A glutamate on a helix of the target, an ABM domain-containing protein from Pseudomonadota, sits amid the site this nanobody covers, with charged residues on one side and a small hydrophobic patch on the other. All structures and outcomes here are computed, and no affinity has been measured.

Target sequence: MDGREDMSKGAFVVIAEFRVKPDAMDAFLDAARDDARHSVQDEPGCQQFDVVRPETGNNVVFYEVYDDRQAFDDHLKTPHLDRFREAFPALIEEELPVRFLNRQWL

Starting nanobody: EVQLVESGGGLVQPGGSLTLSCAASGFTSRILLFAWYRQAPGKKRELVAYILSGGTTYYMKSVKGRFTISRDNAKNSVYLQMNSLRAEDTAVYYCAATSSRVSDFYWGQGTLVTVSS

Folding the sequences together gives this model.
């Protein structure tokens, strides 16, 4: 029941992307790991939170998967996201627009 | 209007210790993040450590375990305790702070730390 609902009912996908200051990559990845690990560990509705990088350059991409929009709204209220939001603006040159997507199938 | 004033730099022998201080004034809202940066001659400025309003910290790899950042919110001040200093720690150290979730820092004038025999 619960697993079927998670898989079938529209995993809500969020893609965030940041262009990180060259001198701040280690600090950014440390802050991002804190957000990612606590999201998966502490949020029942967070299925996946990958922090990935293009093969070149200073961008970092978050690939986030939630049960639904409400689960993402809950993520926005967490203390781990609040810590990330305090830290990341000083570490980046640019935040690209966040994308909201609906997973069509696994 | 907004000012950050560093102090505590100087000459110290390898293995020695120094405490850097930075007092912030003129901010109209809570300082979200204090940071220490450093710039050695001929090198790019690098982030040494930061501390968030709630006390969460980050340290660059080469200073972790030797340096401790702390803050006093009542005094709007940040400190960097530097222990087990090495020649490669020689640099001008800059205090930086922001009270907003945009990427602009306010910067201090810098304080020189020289680690030399």
């Amino acid at each position: 029941m619960d697993g079927r609902e998670d898989m079938s009912k529209g995993a809500f996908v969020v893609i965030a992307e940041f262009r990180v200051k060259p001198d701040a990559m280690d600090a950014f990845l440390d802050a991002a790991r804190d957000d990612a690990r606590h999201s998966v560990q502490d949020e029942p509705g967070c299925q996946q939170f990958d922090v990935v990088r293009p093969e070149t350059g200073n961008n970092v991409v978050f690939y986030e998967v939630y049960d639904d929009r409400q689960a993402f709204d809950d993520h926005l209220k967490t203390p781990h996201l609040d810590r990330f939001r305090e830290a990341f603006p000083a570490l980046i040159e640019e935040e690209l627009p966040v994308r909201f997507l609906n997973r069509q199938w696994l | 209007e907004v000012q950050l004033v560093e102090s505590g730099g100087g000459l110290v022998q390898p293995g020695g210790s120094l405490t850097l201080s930075c007092a912030a004034s003129g901010f109209t809202s809570r300082i979200l993040l204090f940071a220490w940066y450093r710039q050695a001659p001929g090198k790019k400025r690098e982030l040494v450590a930061y501390i968030l309003s709630g006390g969460t910290t980050y340290y660059m790899k080469s200073v972790k375990g030797r340096f401790t950042i702390s803050r006093d919110n009542a005094k709007n001040s940040v400190y960097l305790q530097m222990n087990s200093l090495r020649a490669e720690d020689t640099a001008v150290y800059y205090c930086a702070a922001t009270s907003s979730r945009v990427s602009d820092f306010y910067w201090g004038q810098g304080t020189l730390v020289t680690v030399s025999s």

That glutamate, Glu86, initially forms a salt bridge with the binder's Arg30. Every swap is made in the binder, and each mutant is built on and compared with the incumbent, the best design so far.

With proline in place of Arg30 and glycine in place of Arg101, predicted affinity falls sharply. Arg30 in CDR1 pairs with target Glu86, while Arg101 in CDR3 pairs with Asp82 and rests against Arg85. Neither replacement can form a salt bridge, a plausible reason why no reliable complex emerges.

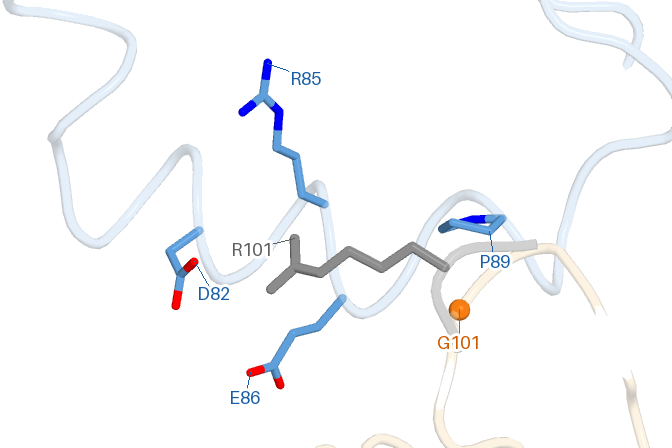
Glycine (orange) in place of Arg101 (gray), overlaid on the incumbent's pose, with target Asp82, Arg85, Glu86 and Pro89 (blue). Throughout, dashed lines are the polar contacts of just the one model drawn; the description keeps to bonds found in a majority of the models.

Glutamine in place of both Arg30 and Tyr58 is predicted to impair binding severely. Tyr58 in CDR2 lies across target Asp26, Ala27 and Asp30 on another helix. The mutant's placement is uncertain, perhaps because it gives up both that broad ring and the charge facing Glu86.

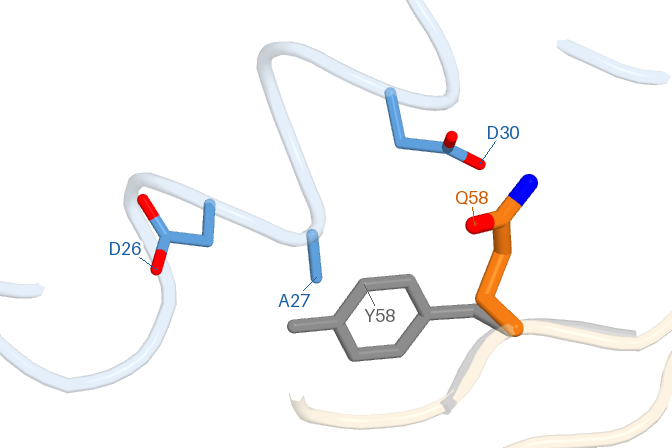
Glutamine in place of Tyr58, overlaid on the incumbent's pose beside target Asp26, Ala27 and Asp30.

A mutant with histidine in place of Leu52 and tryptophan in place of Arg101 is predicted to bind far worse. Leu52 in CDR2 nestles against target Arg83, Glu86 and Ala87. Histidine is more polar and tryptophan offers Asp82 no opposite charge, though their actual contacts are unresolved.

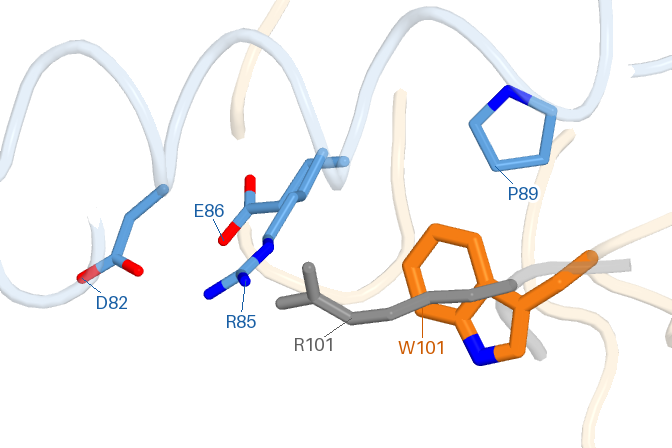
Tryptophan in place of Arg101, near target Asp82, Arg85, Glu86 and Pro89.

With valine in place of Leu52 and tryptophan in place of Val102, predicted affinity falls steeply. No dependable pose shows why. Valine may fall short of the helix, or tryptophan may be too bulky where Val102 only grazes target Pro89.

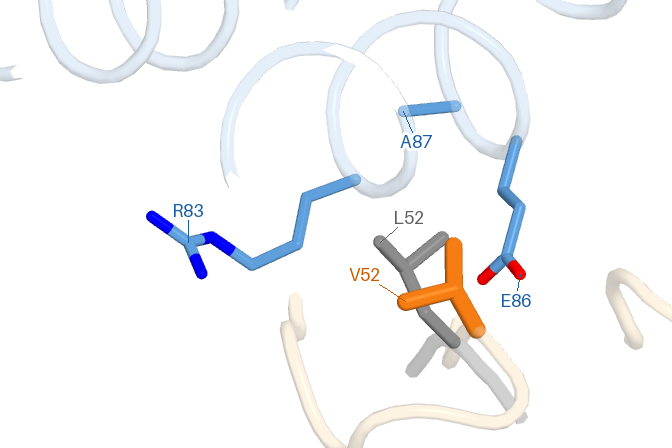
Valine in place of Leu52, near target Arg83, Glu86 and Ala87.

Alanine in place of Tyr50, with asparagine in place of Arg101, is predicted to impair binding greatly. The ring covering target Ala87 and Leu91 goes along with the bridge to Asp82, and either loss could explain the uncertain docking.

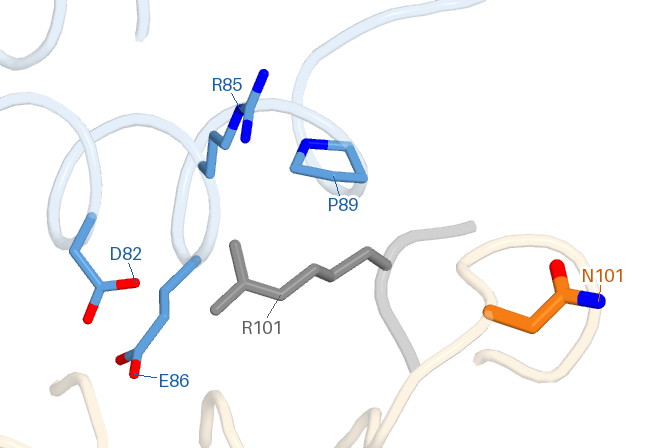
Asparagine in place of Arg101, overlaid on the incumbent's pose beside target Asp82, Arg85 and Glu86.

With tyrosine in place of Leu33 and alanine in place of Tyr58, the nanobody is predicted to bind much worse. Its position is unsettled. Tyrosine might crowd target Ala87, which Leu33 in CDR1 touches, while alanine probably cannot span the surface from Asp26 to Asp30.

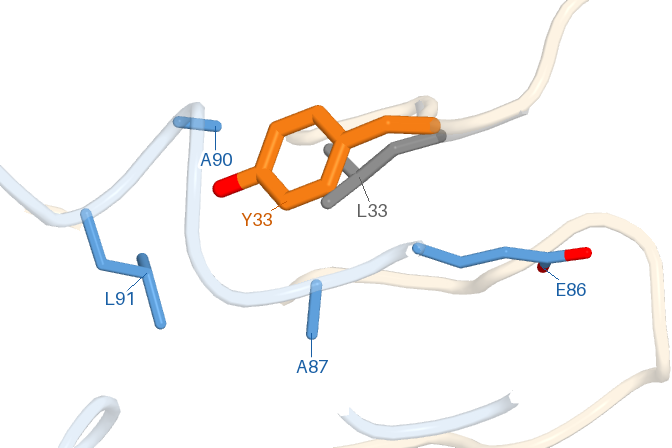
Tyrosine in place of Leu33, overlaid on the incumbent's pose beside target Glu86, Ala87, Ala90 and Leu91.

Given asparagine in place of Ser53 and tyrosine in place of Arg101, predicted affinity falls a long way. Ser53 in CDR2 hydrogen-bonds to target Glu86. The new contacts cannot be trusted, but the longer asparagine may spoil that geometry, and tyrosine cannot replace the charge facing Asp82.

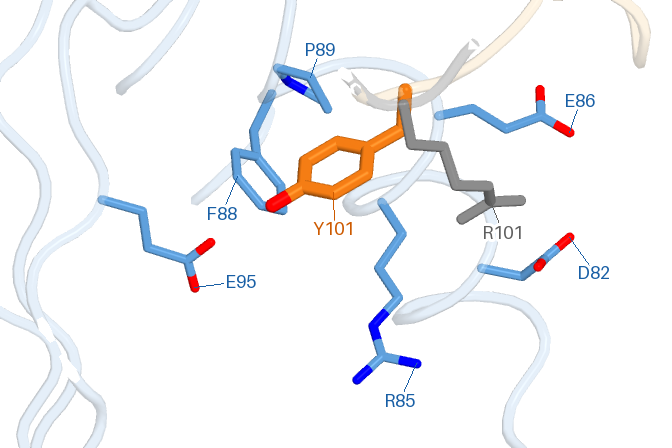
Tyrosine in place of Arg101, overlaid on the incumbent's pose beside target Asp82, Arg85, Glu86 and Pro89.

Proline in place of Leu33, with serine in place of Thr98, is predicted to improve binding. Position 33 shifts its contact from target Ala87 to Glu86, which binder Arg101 now also leans on; neither residue at 98 touches the target steadily. Binder Arg30 loses its bridge to Glu86 and Tyr50 its contact with Leu91, so those interactions appear dispensable. The contacts do not clearly explain the gain, and both swaps pass together into the new incumbent.

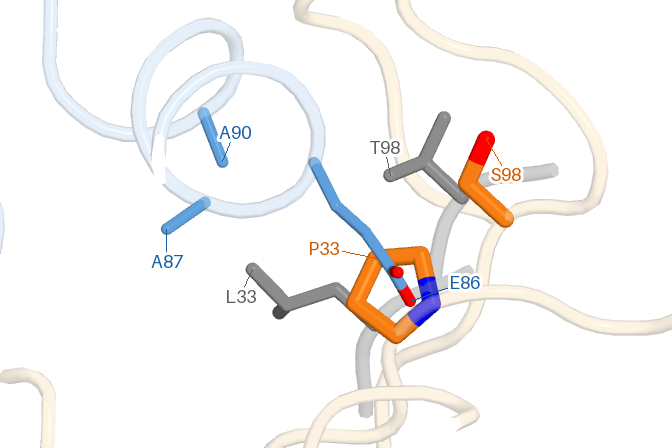
Proline in place of Leu33 and serine in place of Thr98, with target Glu86, Ala87 and Ala90.

Leucine in place of both Ser100 and Ser103 gives a mutant predicted to bind far worse. In CDR3, Ser100 has no lasting target contact and Ser103 merely brushes Pro89 and Ala90, so lost contacts explain little. Larger, greasier side chains may disturb the loop, but there is no credible pose to check.

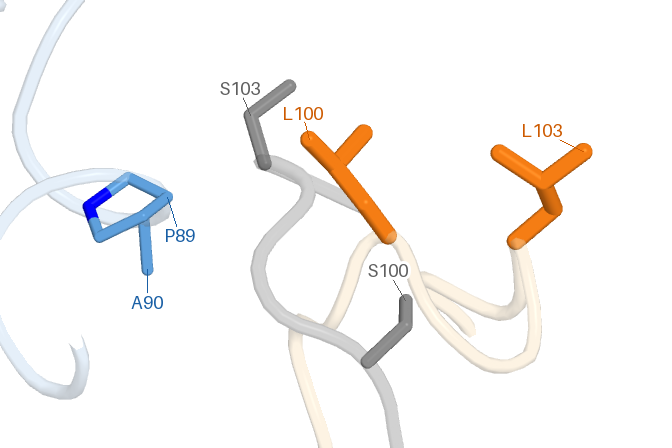
Leucine in place of Ser100 and Ser103, overlaid on the incumbent's pose beside target Pro89 and Ala90.

With asparagine in place of Ser53 and alanine in place of Arg101, predicted affinity falls heavily. The incumbent holds target Glu86 through backbone and side-chain hydrogen bonds from Ser53, with Arg101 alongside reaching Asp82. Disturbing both may be what leaves the complex ill-defined.

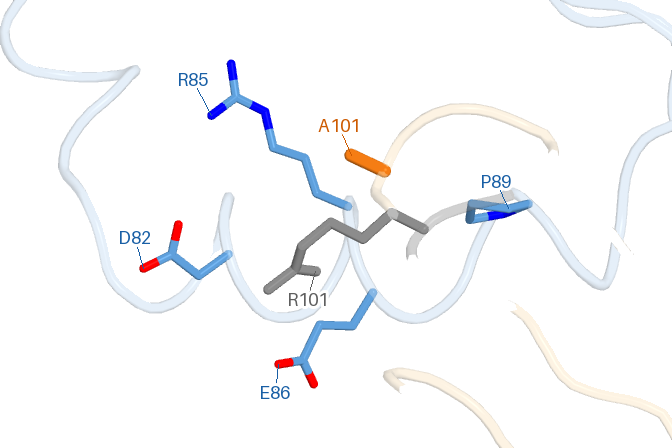
Alanine in place of Arg101, near target Asp82, Arg85, Glu86 and Pro89.

Asparagine in place of Ser53, now with methionine in place of Ser103, is predicted to impair binding severely. Docking is unreliable even with Arg101 retained. Disrupted hydrogen bonds to target Glu86 or crowding near Pro89 and Ala90 could be responsible.

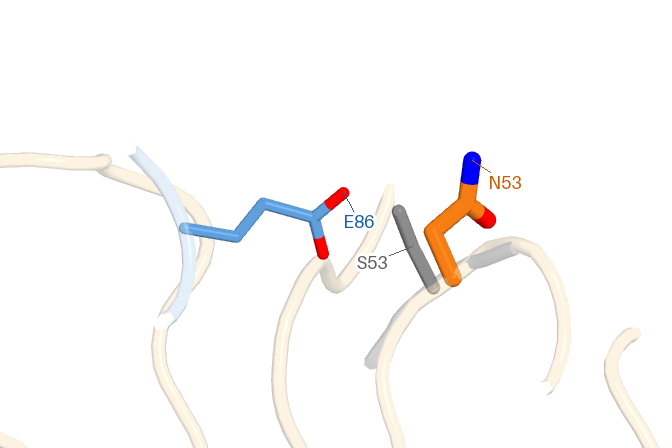
Asparagine in place of Ser53, near target Glu86.

The mutant carrying tyrosine in place of Pro33 and threonine in place of Ser103 is predicted to bind much worse. Compact proline sits against target Glu86, where an aromatic ring may not fit. As with the earlier tyrosine here, no convincing arrangement appears, and a second swap clouds the blame.

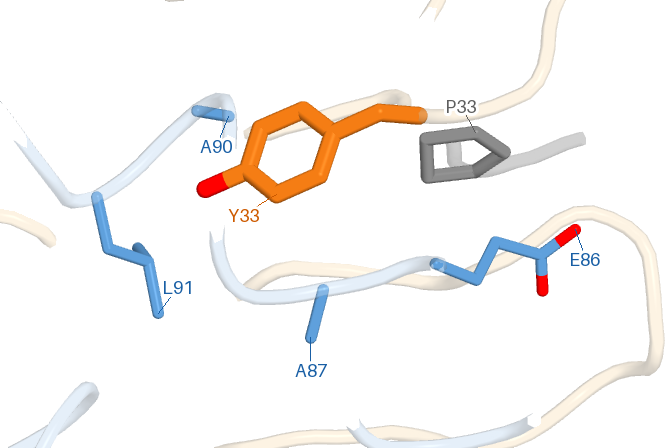
Tyrosine in place of Pro33, near target Glu86, Ala87, Ala90 and Leu91.

Isoleucine in place of Ser103 and leucine in place of Phe105 yield a mutant predicted to bind far worse. It gives up the CDR3 ring resting on target Ala90 and adds branched bulk near Pro89. It cannot be placed with confidence, so the cause stays open.

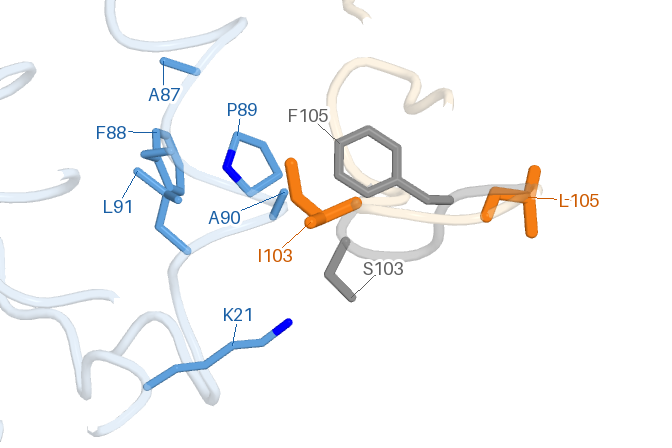
Isoleucine in place of Ser103 and leucine in place of Phe105, overlaid on the incumbent's pose beside target Lys21, Pro89 and Ala90.

With asparagine in place of Pro33 and threonine again in place of Ser103, predicted affinity falls sharply. Where proline presses on target Glu86, Asn33 only skims Glu86, Ala87 and Ala90, while Thr103 keeps serine's faint contacts. Binder Arg101 loses hold of both Asp82 and Glu86, suggesting that swaps elsewhere can dislodge it.

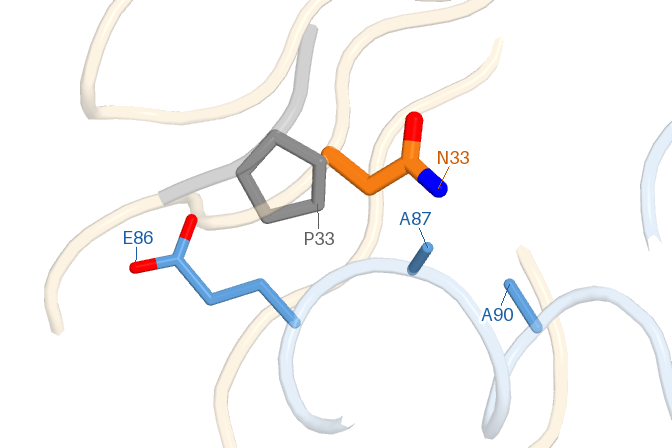
Asparagine in place of Pro33, near target Glu86, Ala87 and Ala90.

Leucine in place of Pro33, with glycine in place of Arg101, is predicted to impair binding greatly. The pose is indeterminate. Since the starting design accommodates leucine, losing arginine's contacts with target Asp82 and Glu86 seems the likelier cause.

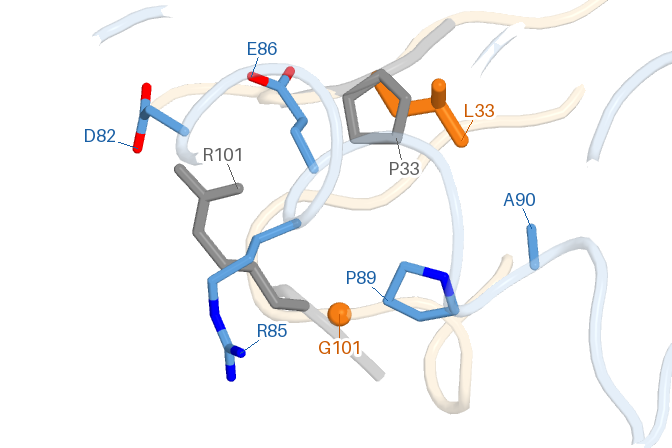
Glycine in place of Arg101 and leucine in place of Pro33, overlaid on the incumbent's pose beside target Asp82, Glu86 and Pro89.

With valine in place of Pro33 and leucine in place of Phe105, predicted affinity rises substantially. The two positions leave target Glu86 and Ala90, respectively, and converge on Pro89, whose nonpolar ring plausibly suits aliphatic side chains. Binder Ser98 joins them, and framework Arg45 gains a salt bridge to target Asp23. Leu105 fares badly alongside Ile103 and Pro33, so context matters and neither swap earns sole credit. Both are kept.

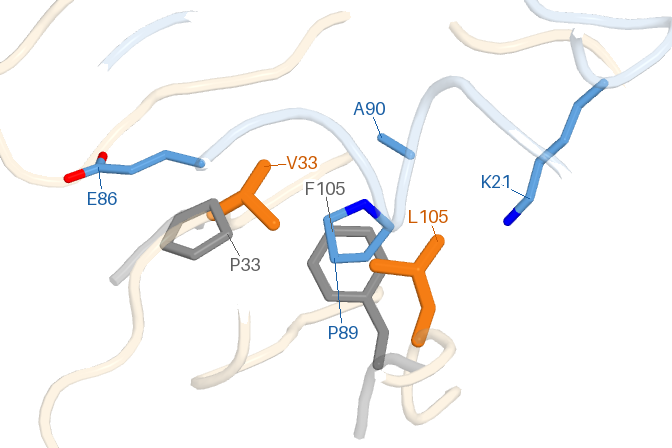
Leucine in place of Phe105 and valine in place of Pro33, with target Lys21, Glu86, Pro89 and Ala90.

This mutant is the best overall, predicted to bind far better than the start through a confidently modelled interface. It carries valine in place of Leu33, serine in place of Thr98 and leucine in place of Phe105.

Final nanobody: EVQLVESGGGLVQPGGSLTLSCAASGFTSRILVFAWYRQAPGKKRELVAYILSGGTTYYMKSVKGRFTISRDNAKNSVYLQMNSLRAEDTAVYYCAASSSRVSDLYWGQGTLVTVSS

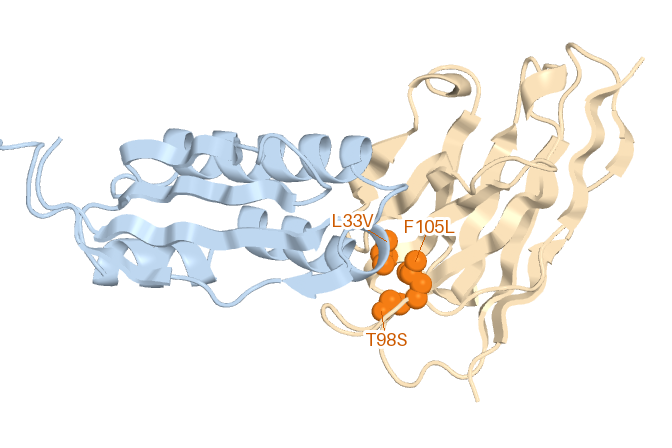
The final complex, with the target pale blue, the binder pale orange and side chains that differ from the start as orange spheres.

The predictions favor a binder that surrounds target Glu86, with Ser53 supplying hydrogen bonds, Leu32 and Leu52 nonpolar contact, and Arg101 a long cationic side chain bridging to both Glu86 and Asp82. They favor modestly sized Val33, Ser98 and Leu105 around target Pro89, the rings of Tyr50 on Ala87 and Tyr58 on the Asp26 to Asp30 stretch, and Arg45 opposite Asp23. They disfavor replacing binder Arg101, Leu52, Ser53 or either tyrosine, enlarging Ser103, and putting tyrosine or asparagine at 33, although each of these warnings rests on swaps made in pairs.